# Side-chain swaps in a nanobody against an archaeal eL8-family protein

The target is an archaeal ribosomal protein eL8/eL30/eS12/Gadd45 domain-containing protein.

Target sequence: MPEASQLAKILKDSMKGGKYLLGAKEVVSGMKGSRVILCTKSLPPRLGARVRSEAQRQEVPVVDLKATSSELARMLGRPFRVSVIALRSLGENELKQLQR

Starting nanobody, numbered sequentially along the chain: QVQLVESGGGLAQAGGSLRLSCAASGRTFSDYVYAWFRQPPGKEREFVAAGNWNLGIPYYADSVKGRFTISRDNAKNTVYLQMNSLKPEDTAVYYCAALPADTDGTEKSFDYWGQGTQVTVSS

All structures and binding effects here are computed predictions, not experimental findings.

## Mutant 1

In the binder's CDR3, alanine 101 to serine together with threonine 106 to glutamate weakens predicted binding. Ala101 makes a backbone hydrogen bond to target Arg81, while Thr106 grazes target Leu22, Arg78 and Phe80. The mutant cannot be placed reliably on the target, and the effects of the paired swaps cannot be separated. Neither is kept.

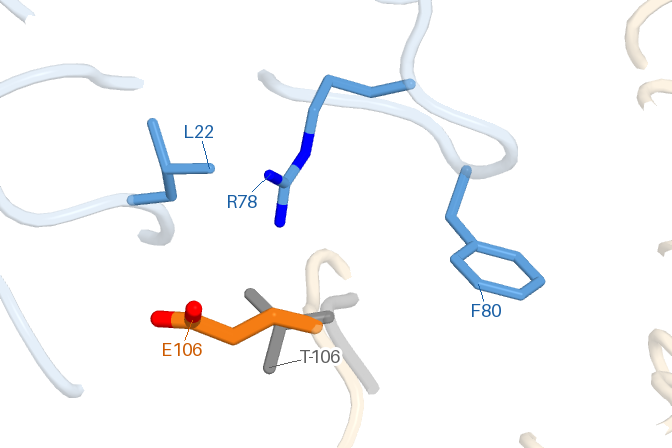
Threonine 106 to glutamate near target Leu22, Arg78 and Phe80, with the old side chain gray, the new one orange and target residues blue. Only one of the repeated predictions is pictured each time, with dashes for its possible hydrogen bonds; the text follows the consensus of the predictions, so the two can differ.

## Mutant 2

In the variant with threonine 103 to glutamate and glycine 105 to tryptophan, the binder's predicted hold is weaker. In CDR3, Thr103 brushes target Arg81, and Gly105 hydrogen-bonds to it backbone to backbone. No dependable pose emerges for the mutant. Tryptophan may be too bulky for such a close approach, but the glutamate could also be responsible. Both are dropped.

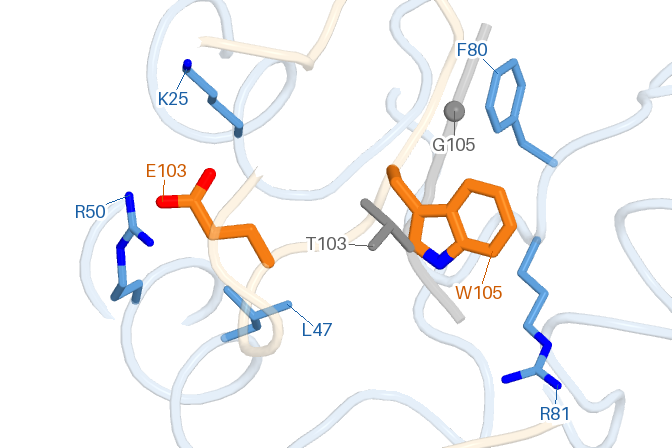
Glycine 105 to tryptophan and threonine 103 to glutamate, with target Lys25, Leu47, Arg50, Phe80 and Arg81.

## Mutant 3

Per the predictions, alanine 101 to serine alone appears roughly neutral. The backbone hydrogen bond to target Arg81 gives way to a light touch, suggesting that this bond is dispensable here. The starting nanobody remains the best design so far.

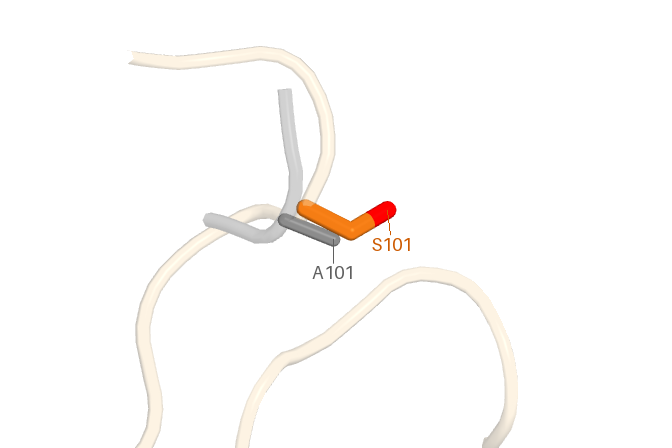
Alanine 101 to serine, with no target residue near enough to draw.

## Mutant 4

The variant with asparagine 54 to serine is predicted to bind about as tightly as the best design so far. In CDR2, Asn54 only skims target Arg74, and the shorter serine has no lasting contact, so there seems little to lose. The swap is not kept.

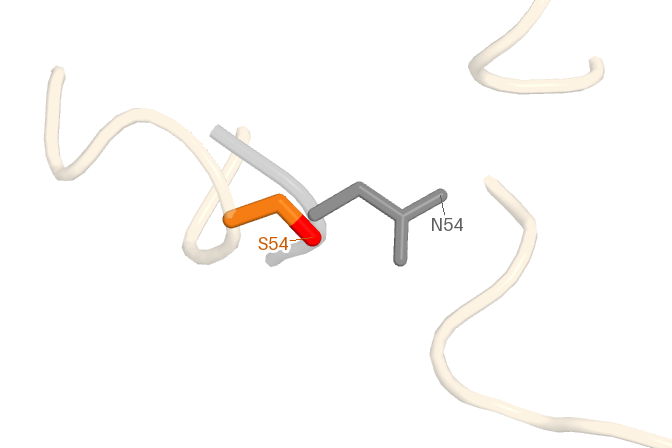
Asparagine 54 to serine, with no target residue in drawing range.

## Mutant 5

With threonine 106 to glutamate in place, predicted engagement of the target is worse than for the best design so far. Threonine lies lightly against target Leu22, Arg78 and Phe80, whereas the mutant has no trustworthy pose. A longer, negatively charged side chain seems unwelcome despite the nearby arginine. This swap, which is discarded, could account for mutant 1 by itself.

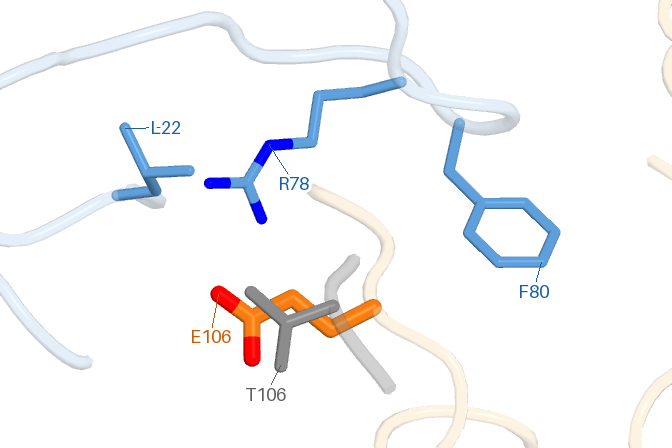
Threonine 106 to glutamate beside target Leu22, Arg78 and Phe80.

## Mutant 6

Across CDR2 and CDR3, asparagine 54 to serine with threonine 103 to valine strengthens predicted binding. Before and after, binder position 54 grazes target Arg74 and position 103 grazes target Arg81, so the contacts do not explain the gain. Ser54 alone is about neutral, which points to Val103, a methyl in place of a hydroxyl, acting alone or with it. Both swaps are carried forward.

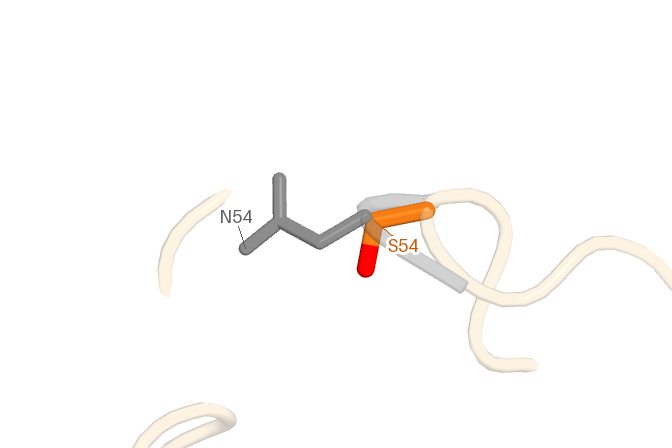
Asparagine 54 to serine, with no target residue close enough to show.

## Mutant 7

In the variant adding alanine 101 to serine and threonine 106 to glutamate, the modelled hold on the target is far weaker. In the best design so far, Ala101 just reaches target Arg81 and Thr106 rests against target Leu22. The mutant's contacts cannot be assigned reliably, but the earlier single swaps make glutamate the likelier cause. The pair is dropped.

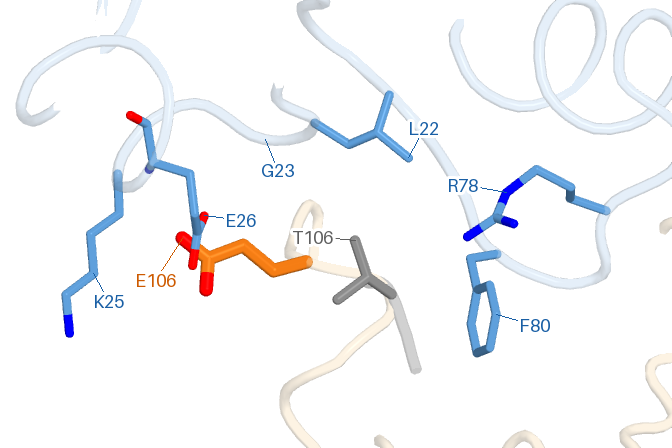
Threonine 106 to glutamate, laid onto the earlier design's pose, with target Leu22, Gly23, Lys25, Glu26, Arg78 and Phe80.

## Mutant 8

Per the predictions, proline 58 to leucine with alanine 101 to serine appears to boost binding. Neither residue at CDR2 position 58 keeps contact with the target, and position 101 still only brushes target Arg81. Elsewhere, binder Asp104 gains packing against Arg81, while binder Val33 loses it against target Phe80. Replacing a rigid proline might let the loops settle differently, but neither swap is isolated on this background. Both join the best design so far.

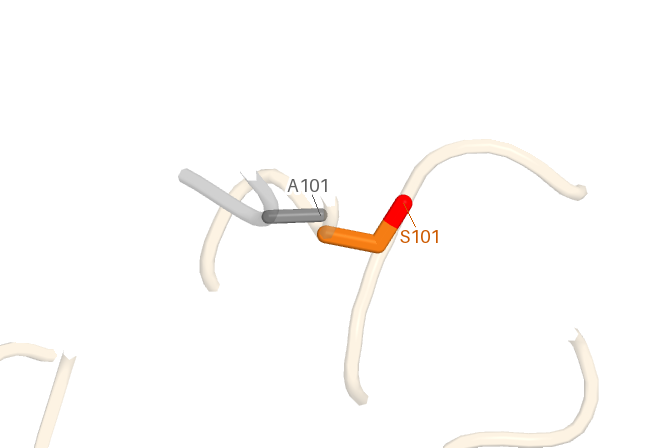
Alanine 101 to serine, with no target residue within drawing distance.

## Mutant 9

The complex with threonine 106 to glutamate on this new background is predicted to be far less tight than with the best design so far. Threonine's faint contacts with target Arg78 and Phe80 give way to a carboxylate close to target Glu26, and binder Asp104 loses its packing against target Arg81. Repulsion between the glutamates is a plausible cause and fits every mutant carrying this swap. Thr106 stays.

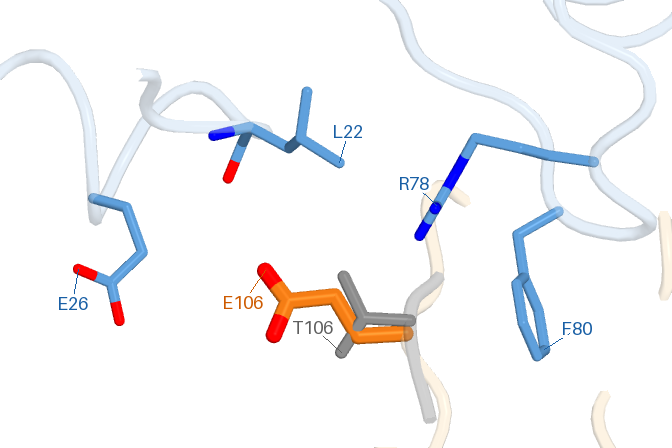
Threonine 106 to glutamate among target Leu22, Glu26, Arg78 and Phe80.

## Mutant 10

With leucine 55 to threonine in place, the target is expected to be engaged less well. In CDR2, leucine lightly spans target Ser70, Ala73, Arg74 and Pro79, while threonine just reaches Arg74. Binder Ala50 also loses its packing against Pro79, although binder Val33 gains contact with target Pro79 and Phe80. The longer, nonpolar leucine probably covers this patch better, and it is retained.

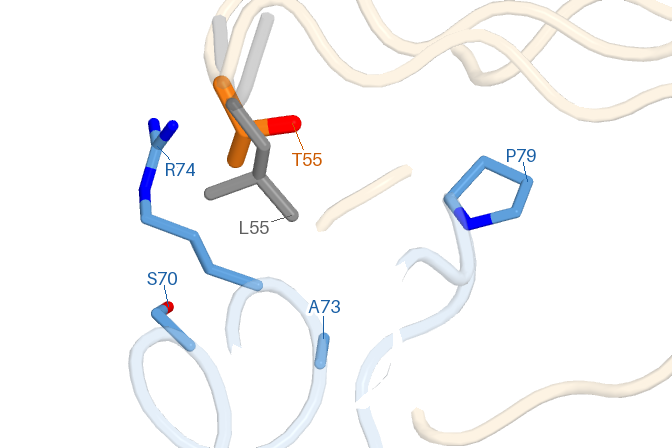
Leucine 55 to threonine with target Ser70, Ala73, Arg74 and Pro79.

## Mutant 11

Across CDR2 and CDR3, asparagine 52 to threonine with glycine 105 to serine greatly weakens predicted binding. Asn52 lies against target Pro79 and hydrogen-bonds to its backbone, while Gly105 bonds to the backbone of target Arg81. The mutant finds no convincing pose. Threonine may be too short to replace the amide, or serine may crowd the loop. Neither is kept.

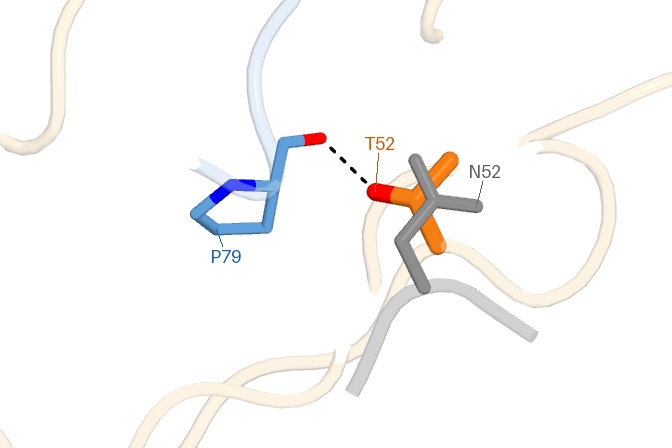
Asparagine 52 to threonine beside target Pro79.

## Mutant 12

In the tyrosine 59 to phenylalanine variant, the binder's computed hold is essentially unchanged. Either ring at this CDR2 position sits against target Pro79, suggesting that the aromatic surface makes the contact and the hydroxyl adds little. Tyr59 stays.

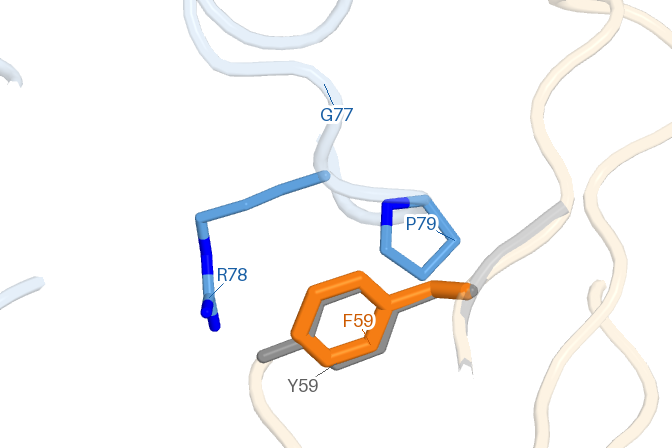
Tyrosine 59 to phenylalanine with target Gly77, Arg78 and Pro79.

## Mutant 13

Per the predictions, phenylalanine 110 to asparagine appears to improve binding. In CDR3, Phe110 leans on target Phe80, whereas asparagine makes no persistent contact. Binder Val33 now meets target Pro79 and Phe80, and binder Ile57 reaches target Gly77. Meanwhile, binder Asp104 loses packing against target Arg81 and Val82 and a hydrogen bond to target Ser83.

Removing the large ring may let the target loop settle closer to CDR1 and CDR2, so even an attractive aromatic contact can be worth trading. This becomes the best design so far.

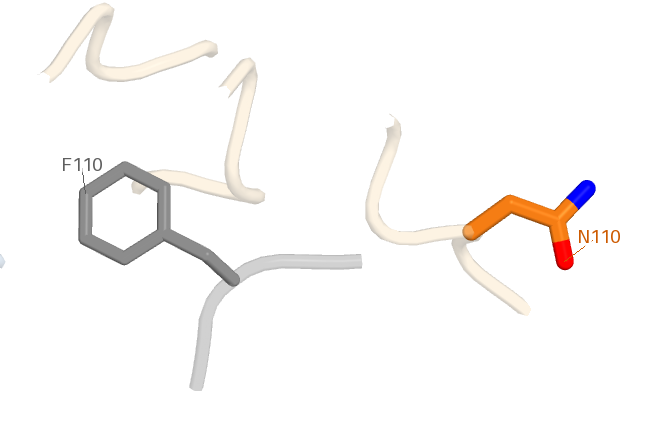
Phenylalanine 110 to asparagine, with the old binder laid onto the new pose and no target residue near enough to draw.

## Mutant 14

The variant with aspartate 31 to leucine is predicted to bind far less tightly than the best design so far. In CDR1, Asp31 forms a salt bridge with target Arg81, while the uncharged leucine has no stable partner on the target. Losing that charge pair is the likely cause, and Asp31 is retained.

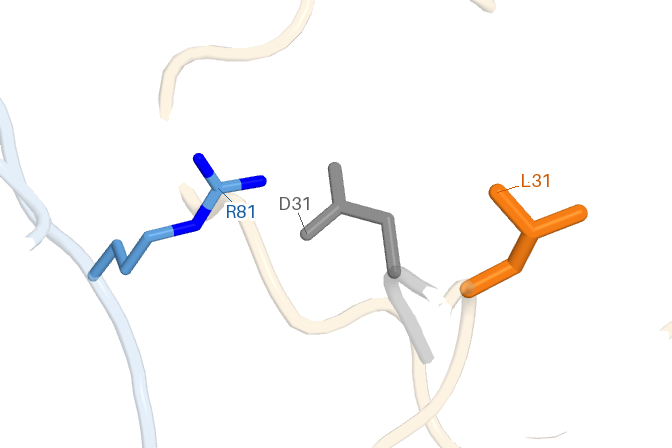
Aspartate 31 to leucine beside target Arg81.

## Mutant 15

With alanine 50 to valine in place, modelled engagement of the target is far worse. The small Ala50 of CDR2 fits against target Pro79, and the mutant cannot be positioned with confidence. There is probably no room for a branched side chain, so the loop may be pushed away. The swap is dropped.

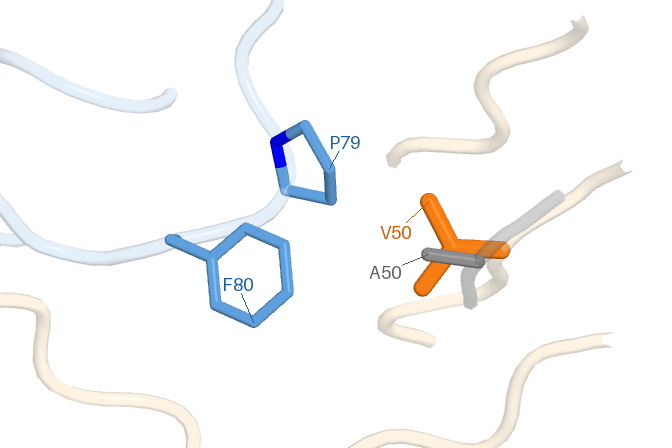
Alanine 50 to valine with target Pro79 and Phe80.

## Mutant 16

In the binder's CDR2, asparagine 52 to glycine sharply weakens predicted binding. Glycine removes the side chain that touches target Pro79 and hydrogen-bonds to its backbone, and no reliable pose remains. Consistent with mutant 11, the amide seems to help anchor the target loop. Asn52 stays.

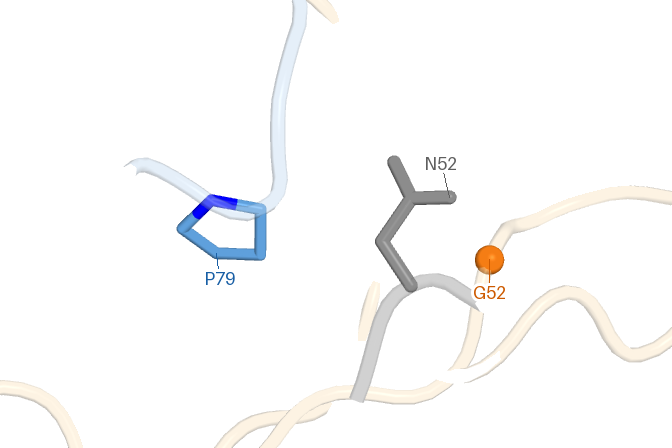
Asparagine 52 to glycine beside target Pro79.

## The final design

The best design overall is mutant 13, predicted to bind far better than the start, with moderate confidence in its modelled interface. It carries asparagine 54 to serine, proline 58 to leucine, alanine 101 to serine, threonine 103 to valine and phenylalanine 110 to asparagine.

Final sequence: QVQLVESGGGLAQAGGSLRLSCAASGRTFSDYVYAWFRQPPGKEREFVAAGNWSLGILYYADSVKGRFTISRDNAKNTVYLQMNSLKPEDTAVYYCAALPSDVDGTEKSNDYWGQGTQVTVSS

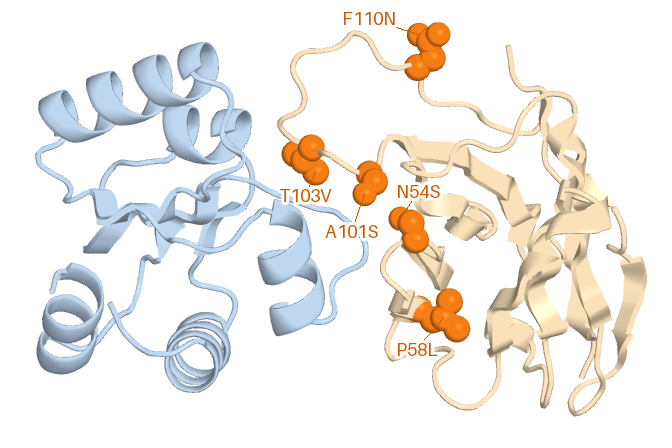
The final complex, with the target pale blue, the binder pale orange and side chains that differ from the start as orange spheres.

## What this target wants

The predictions favor a close fit around the target loop from Gly77 to Ser83. Against target Pro79, they favor a small binder Ala50, a hydrogen-bonding Asn52 and either tyrosine or phenylalanine at 59. Nonpolar binder Leu55 and Ile57 extend the contact to the target helix around Arg74, while binder Val33 and Leu99 meet target Phe80. Of these nonpolar residues, only Leu55 is tested directly.

Target Arg81 favors an acidic partner at binder position 31. In the final model it also forms a salt bridge with binder Asp102 and backbone hydrogen bonds with binder Ser101 and Val103. Binder Asp104 bonds to the backbone of target Ala24 and Ser83.

In the binder, the predictions disfavor glutamate at 106, valine at 50, threonine at 55 and the loss of Asp31 or Asn52. Gly105 is prudent to keep, though it is only tested in paired swaps. At 110, they favor asparagine over phenylalanine, even at the cost of a direct contact.